The target is Holliday junction resolvase: MGGQMSRRKGARFERWLVHRFREAMPDGDVRRGLQSRGGEEVPDVDAPPFWVEAKRGRKPNIRGALRQVIEAAPPGRIPIAVVRDDRAEPHVTLTLDDFLDLVAEWWALRSR

The starting antibody Fv, with heavy (HC) and light (LC) chains each numbered sequentially: VH: QITLKESGPTLVKPTQTLTLTCTVSGFSLSTGLIHWIRQPPGKALEWLGVIARLDRLFYNAAFMSRLTITKDNSKNQVVLTMNNMDPVDTATYYCARLDRLIGTFIYWGQGTLVTVSS VL: DIQMTQSPSSLSASVGDRVTITCKASQDIYYYLAWYQQKPGKAPKLLIYDAKNLFTGVPDRFSGSGYGTDFTFTISSLQPEDIATYFCQQSRNNTYTFGQGTKLEIK

Predicted starting complex, target first:
Amino acid sequence: MGGQMSRRKGARFERWLVHRFREAMPDGDVRRGLQSRGGEEVPDVDAPPFWVEAKRGRKPNIRGALRQVIEAAPPGRIPIAVVRDDRAEPHVTLTLDDFLDLVAEWWALRSR
Amino acid sequence: QITLKESGPTLVKPTQTLTLTCTVSGFSLSTGLIHWIRQPPGKALEWLGVIARLDRLFYNAAFMSRLTITKDNSKNQVVLTMNNMDPVDTATYYCARLDRLIGTFIYWGQGTLVTVSS
Amino acid sequence: DIQMTQSPSSLSASVGDRVTITCKASQDIYYYLAWYQQKPGKAPKLLIYDAKNLFTGVPDRFSGSGYGTDFTFTISSLQPEDIATYFCQQSRNNTYTFGQGTKLEIK
């Protein structure tokens, strides 16, 4: 009942995120995570280099989502949490160091 | 300036445990992850593993039963331990840092040749 | 696990020649492929990332192409300093496997 509606809301949010990432990265390999046979960790959205945890609902736990994705992400990926409260805009959360790595790359391109 | 350097024994006997140390400078081990990669003479490179955030361990499945990777942030060191060495483990061992934005290894140590023989 | 098969295993060419090396992946790796140069006694040096992108400071005589399982590395006009072993590396599925390498020599 409530669990089924929450899962459908979350799945719709993930598909929407895939679309938004594909818009930003048109040549990117963006997809929803596929459930692994071996129980291996998969992201909610796989958008290399990003490993995305997606949370949708009432008063979502932002810090918990970030911790979860940091623990799950492989070392070659940048863990990010995309969280949307009901009636609010989605927000992305990542560590400061990971954000500054992105800033440094963007800054190098501007300095060309 | 980012540097990586491998150190440790260059000769071990079969069945012994190999311990190699990667000493880094120019970045923090809390943010820059060090991978171990080896190259047997005349053969392809083989990724061994990495210690990641929150001390989570990721290993190549072929080696996971024999490998341990630890780090010491205060010494800027990452340590590879490999048990039960065999002559087929003779290789040059590298530590390397992955650039996650381009998905490749840019910074490499000079490598150290480890020979496993009686 | 994803296997990388390189060809040829060795190649001899003259200065000024166009050189082509191929890598084949055992499964779809999209564009997650890098090319490295390695000289004797040295660590590998990155040349190409994401199949086609030239790394900073690498001469434009080096190029790469491909998508999926079949990838090509080209030196448009071979120079004496290009004597080395060249190999590919895949990074799909958060694993890293390397080709066996192609030893390039000057005639």

Every structure and outcome below is a computed prediction, unconfirmed by experiment.

## Design 1: LC Y96F

How does LC Y96F affect recognition of the target?

Predicted recognition suffers. LC Tyr96 only grazes target Gly76, and with phenylalanine the complex cannot be modelled reliably. The missing hydroxyl may matter, but so faint a contact does not explain why.

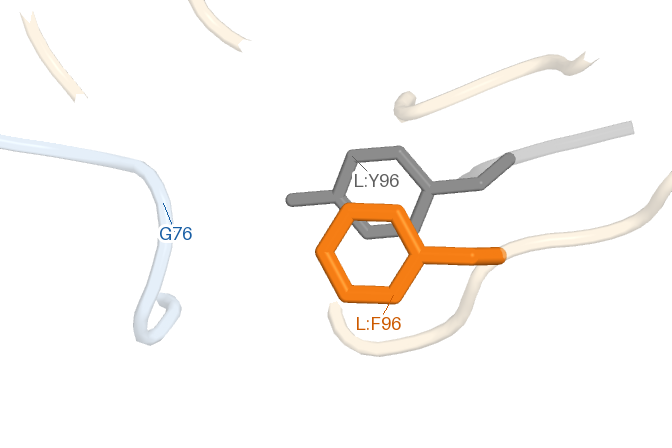
LC Y96F near target Gly76, with the old side chain gray, the new one orange and the target blue. Here and below, any dashes link polar atoms that lie close in one sampled model; the text counts only contacts that most of the models share.

## Design 2: HC H35I + R56Y

Is HC H35I + R56Y likely to hurt the interaction?

Yes, it is predicted to hurt badly. HC Arg56 rests against target Glu71 and hydrogen-bonds to its backbone, while HC His35 has no stable target contact. The variant has no dependable binding arrangement, and neither replacement can be blamed alone.

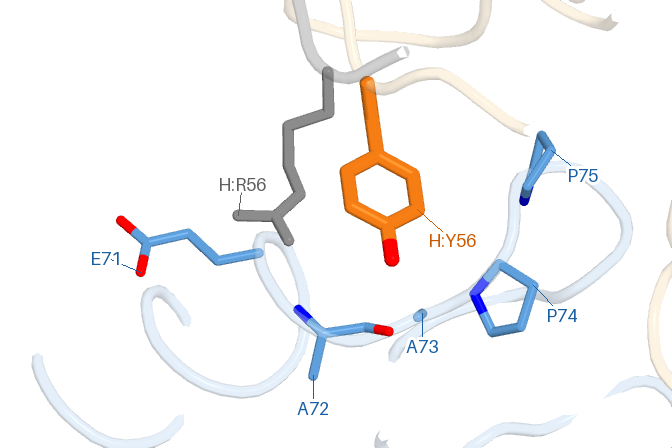
HC R56Y overlaid on the parent's pose, beside target Glu71 through Pro75.

## Design 3: HC L54H

Compared with the parent sequence, does HC L54H improve binding?

Yes, predicted binding improves, and this becomes the parent sequence. In CDR-H2, HC Leu54 lies against target Ile70, whereas histidine just brushes target Glu71.

Elsewhere, HC Ala52, HC Leu101 and LC Tyr31 gain contact with target Pro75, Ile78 and Asp27, respectively. Packing is lost between HC Arg56 and target Glu71, and between LC Tyr30 and target Arg31. These scattered shifts offer no clear cause.

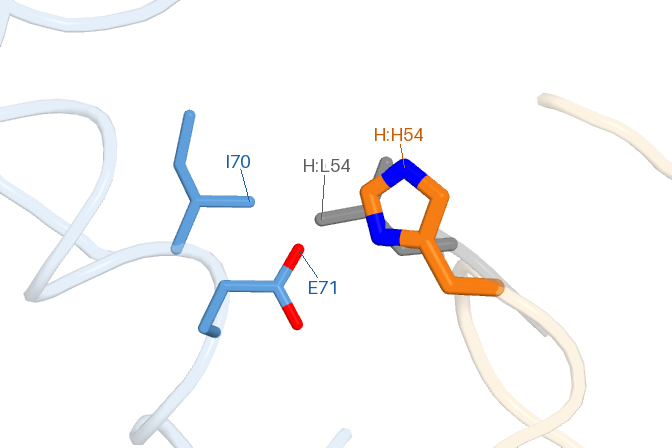
HC L54H beside target Ile70 and Glu71.

## Design 4: LC Y30N + R92K

Is it true that LC Y30N + R92K binds more poorly than the parent sequence?

Yes, modelled binding is weaker. LC Tyr30 covers target Gly28 and Asp29 and hydrogen-bonds to the latter; asparagine keeps only the packing against Asp29. LC Lys92 preserves arginine's salt bridge to that aspartate. HC Ala52 and HC Leu101 also lose contacts, and this pair alone cannot show which replacement is responsible.

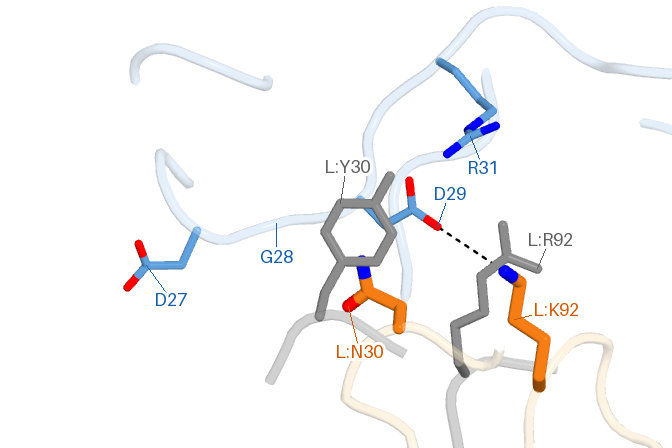
LC Y30N + R92K near target Asp27, Gly28, Asp29 and Arg31.

## Design 5: HC L101Y

What does HC L101Y do to recognition?

Predicted recognition suffers greatly. In CDR-H3, HC Leu101 nestles against target Ile78, Leu102 and Glu105, while the tyrosine variant cannot be placed with confidence. This partly hydrophobic patch probably lacks room for a longer, rigid ring with a polar tip.

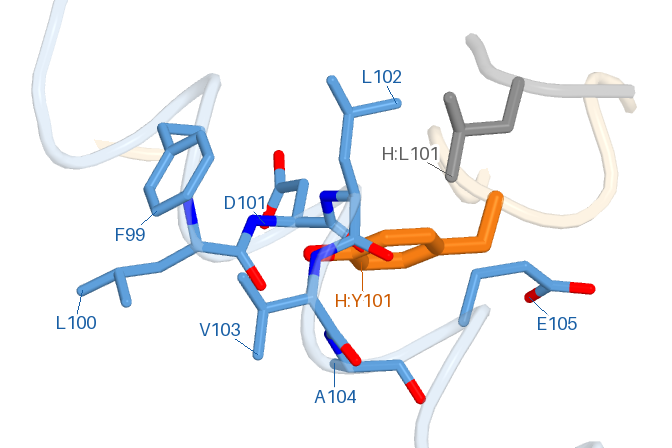
HC L101Y overlaid on the parent's pose, near target Asp101, Leu102 and Glu105.

## Design 6: LC Y30N

Would LC Y30N alone harm the interaction?

Yes, harm is predicted. Asparagine scarcely reaches target Asp29, giving up tyrosine's hydrogen bond and its packing on target Gly28 and Asp29. Neighbouring LC Tyr31 and LC Tyr32 each lose an interaction too, suggesting that a large ring helps seat CDR-L1 against this target loop.

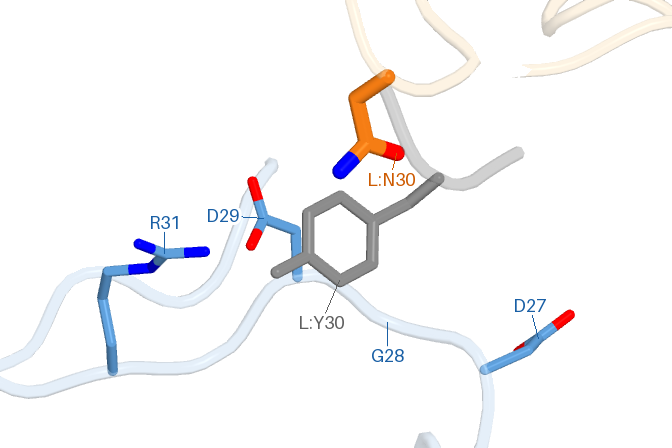
LC Y30N beside target Asp27, Gly28, Asp29 and Arg31.

## Design 7: LC Y30F + Y31K

Does LC Y30F + Y31K bind better than the parent sequence?

Yes, computed binding improves, and both replacements are carried forward. LC Phe30 still lies against target Asp29, without tyrosine's hydrogen bond. LC Tyr31 touches target Asp27 and Gly28, whereas lysine keeps the Asp27 contact and adds a salt bridge to it. LC Tyr32 picks up target Gly28. Pairing opposite charges while retaining a ring plausibly helps, though neither replacement is tested alone.

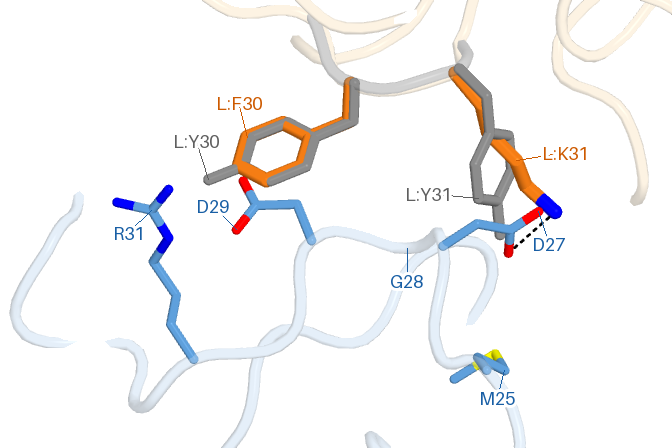
LC Y30F + Y31K beside target Asp27, Gly28 and Asp29.

## Design 8: HC A52V

Is HC A52V a poorer binder than the parent sequence?

Yes, it is predicted to be poorer. Alanine and valine both rest on target Pro75, so the contacts leave the decline unexplained. Valine's branching may crowd a spot that a methyl group already fills.

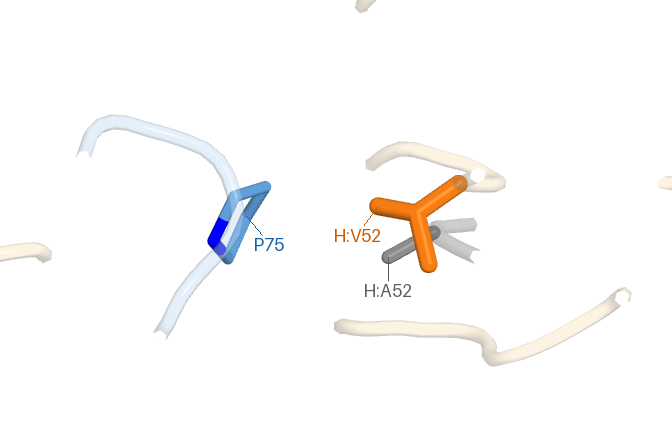
HC A52V against target Pro75.

## Design 9: LC Y32V

How does recognition respond to LC Y32V?

Modelled recognition falls sharply. LC Tyr32 spans target Gly28, Asp29 and Pro48 and hydrogen-bonds to the Asp29 backbone. Valine, probably too short, makes no lasting contact. LC Lys31 and LC Tyr67 also lose interactions with target Asp27, and LC Arg92 loses its packing against target Asp29.

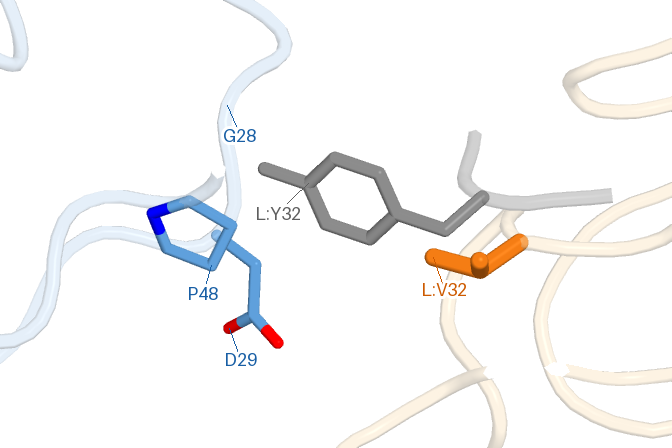
LC Y32V near target Gly28, Asp29 and Pro48.

## Design 10: HC R100F

Is HC R100F likely to damage the interaction?

Yes, the predicted damage is severe. HC Arg100 forms salt bridges with target Asp98 and Asp101, hydrogen-bonds to the target Arg77 backbone and lies along target Gly76 and Ile78. Phenylalanine offers neither charge nor side-chain hydrogen bonds, which may be why no reliable complex emerges.

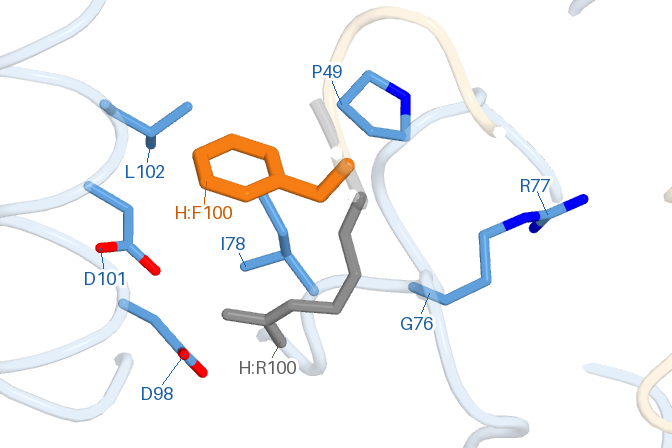
HC R100F among target Gly76, Arg77, Ile78, Asp98 and Asp101.

## Design 11: LC Y32H

Relative to the parent sequence, does LC Y32H strengthen binding?

No, predicted binding declines. Histidine retains packing on target Asp29 and Pro48 and hydrogen-bonds to Asp29, but lacks tyrosine's contact with target Gly28. LC Tyr67 again loses its hydrogen bond to target Asp27. The penalty is milder than with valine, suggesting that a smaller polar ring partly fills tyrosine's role.

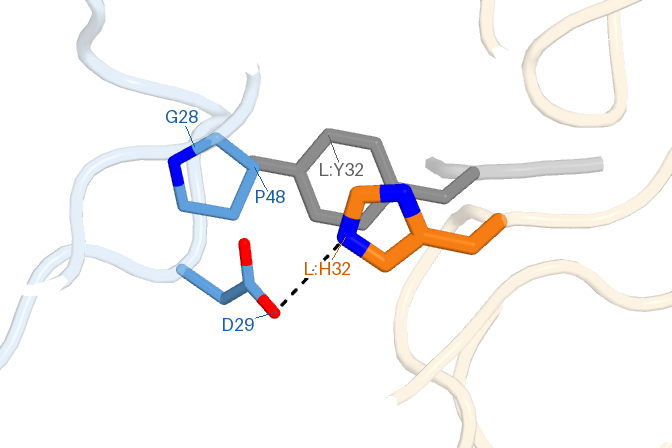
LC Y32H beside target Gly28, Asp29 and Pro48.

## Design 12: HC R56N

Does HC R56N bind more weakly than the parent sequence?

No, predicted binding is comparable, and the parent sequence stays. Asparagine loses arginine's packing against target Glu71 but keeps a hydrogen bond to its backbone. That bond may matter more here than length or charge.

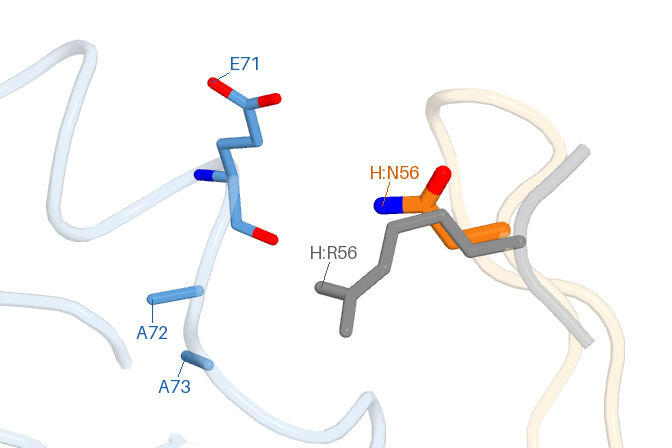
HC R56N beside target Glu71, Ala72 and Ala73.

## Design 13: HC R100H

What effect does HC R100H have on recognition?

Computed recognition is far worse. Histidine still touches target Gly76 and Ile78, but both salt bridges and the bond to the target Arg77 backbone disappear. Together with the phenylalanine result, this implies that packing cannot substitute for arginine's reach and positive charge.

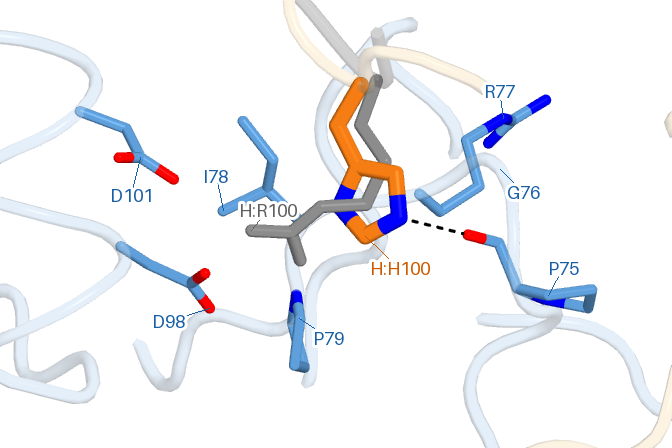
HC R100H among target Gly76, Arg77, Ile78, Asp98 and Asp101.

## Design 14: HC D99F

Should HC D99F be expected to hurt the interaction?

No, it is predicted to help, and it joins the parent sequence. HC Asp99 has no consistent target contact, whereas phenylalanine settles on the target helix at Glu105 and Ala108. HC Arg97 gains a salt bridge to target Asp101, and HC Arg100 and HC Leu101 gain backbone hydrogen bonds to target Glu105, although HC Ala52 leaves target Pro75. Added packing and the removal of a negative charge near an acidic helix may both contribute.

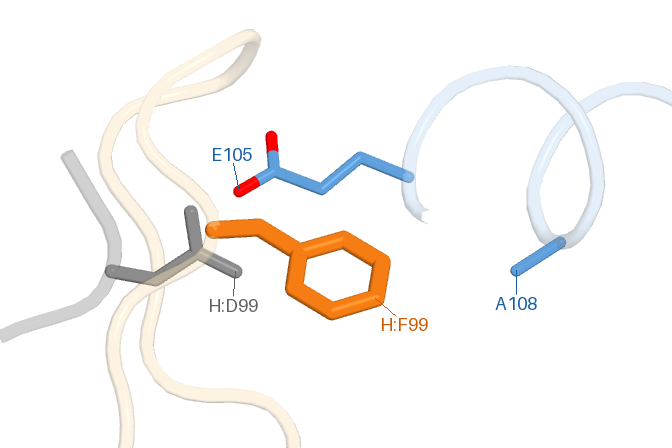
HC D99F beside target Glu105 and Ala108.

## Design 15: HC H54L

Does HC H54L improve on the parent sequence's binding?

No, predicted binding is on a par, so histidine stays. HC His54 skims target Ile70 and Glu71, while leucine rests on Glu71 and HC Ala52 regains target Pro75. Histidine's earlier advantage apparently depends on the surrounding sequence.

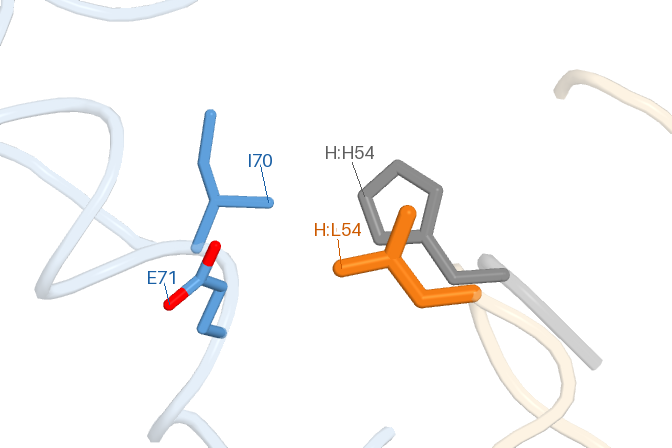
HC H54L beside target Ile70 and Glu71.

## Design 16: HC R56Y + LC Y49I

Is binding poorer with HC R56Y + LC Y49I than with the parent sequence?

Yes, modelled binding is poorer. HC Arg56 hydrogen-bonds to the backbone of target Glu71 and Ala73, and framework residue LC Tyr49 leans on target Leu109. Neither new side chain keeps a stable target contact. LC Thr56 also trades a hydrogen bond to target Ala108 for packing on target Arg112. Either replacement, or both, could cause the decline.

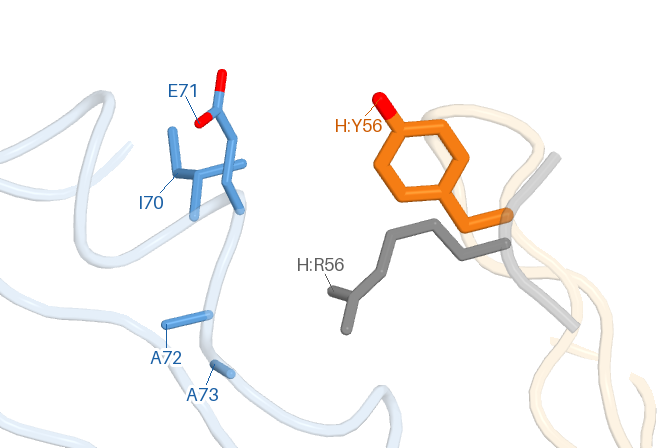
HC R56Y near target Ile70 through Ala73.

## What the predictions favor

The best design carries HC L54H + D99F and LC Y30F + Y31K, and is predicted to bind far better than the start: VH: QITLKESGPTLVKPTQTLTLTCTVSGFSLSTGLIHWIRQPPGKALEWLGVIARHDRLFYNAAFMSRLTITKDNSKNQVVLTMNNMDPVDTATYYCARLFRLIGTFIYWGQGTLVTVSS VL: DIQMTQSPSSLSASVGDRVTITCKASQDIFKYLAWYQQKPGKAPKLLIYDAKNLFTGVPDRFSGSGYGTDFTFTISSLQPEDIATYFCQQSRNNTYTFGQGTKLEIK

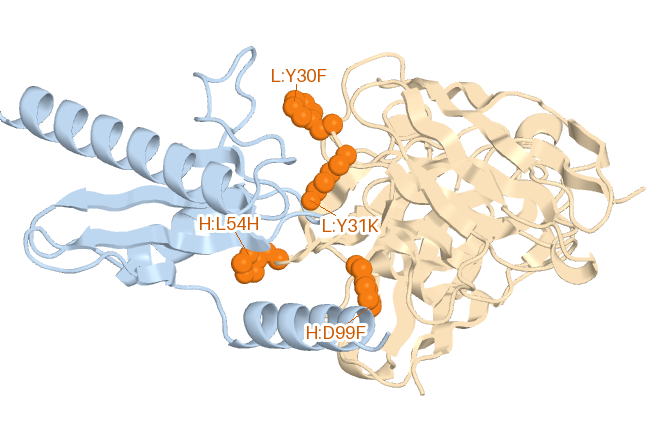
The final complex, with the target pale blue, the binder pale orange and side chains that differ from the start as orange spheres.

Against the target's acidic helix, the predictions favor arginine at HC 100, bridging target Asp98 and Asp101, flanked by phenylalanine at HC 99 and leucine at HC 101. Along the target loop from Asp27 to Asp29, they favor tyrosine at LC 32 and an aromatic ring at LC 30 paired with lysine at LC 31. Near target Glu71 and Pro75, they prefer a small residue at HC 52 and arginine or asparagine at HC 56 to bond with the target backbone. HC 54 accepts histidine or leucine in the final setting.

The predictions most strongly disfavor phenylalanine or histidine at HC 100, tyrosine at HC 101 and valine at LC 32. They also argue against asparagine at LC 30, histidine at LC 32, valine at HC 52, phenylalanine at LC 96 and both combinations containing HC R56Y.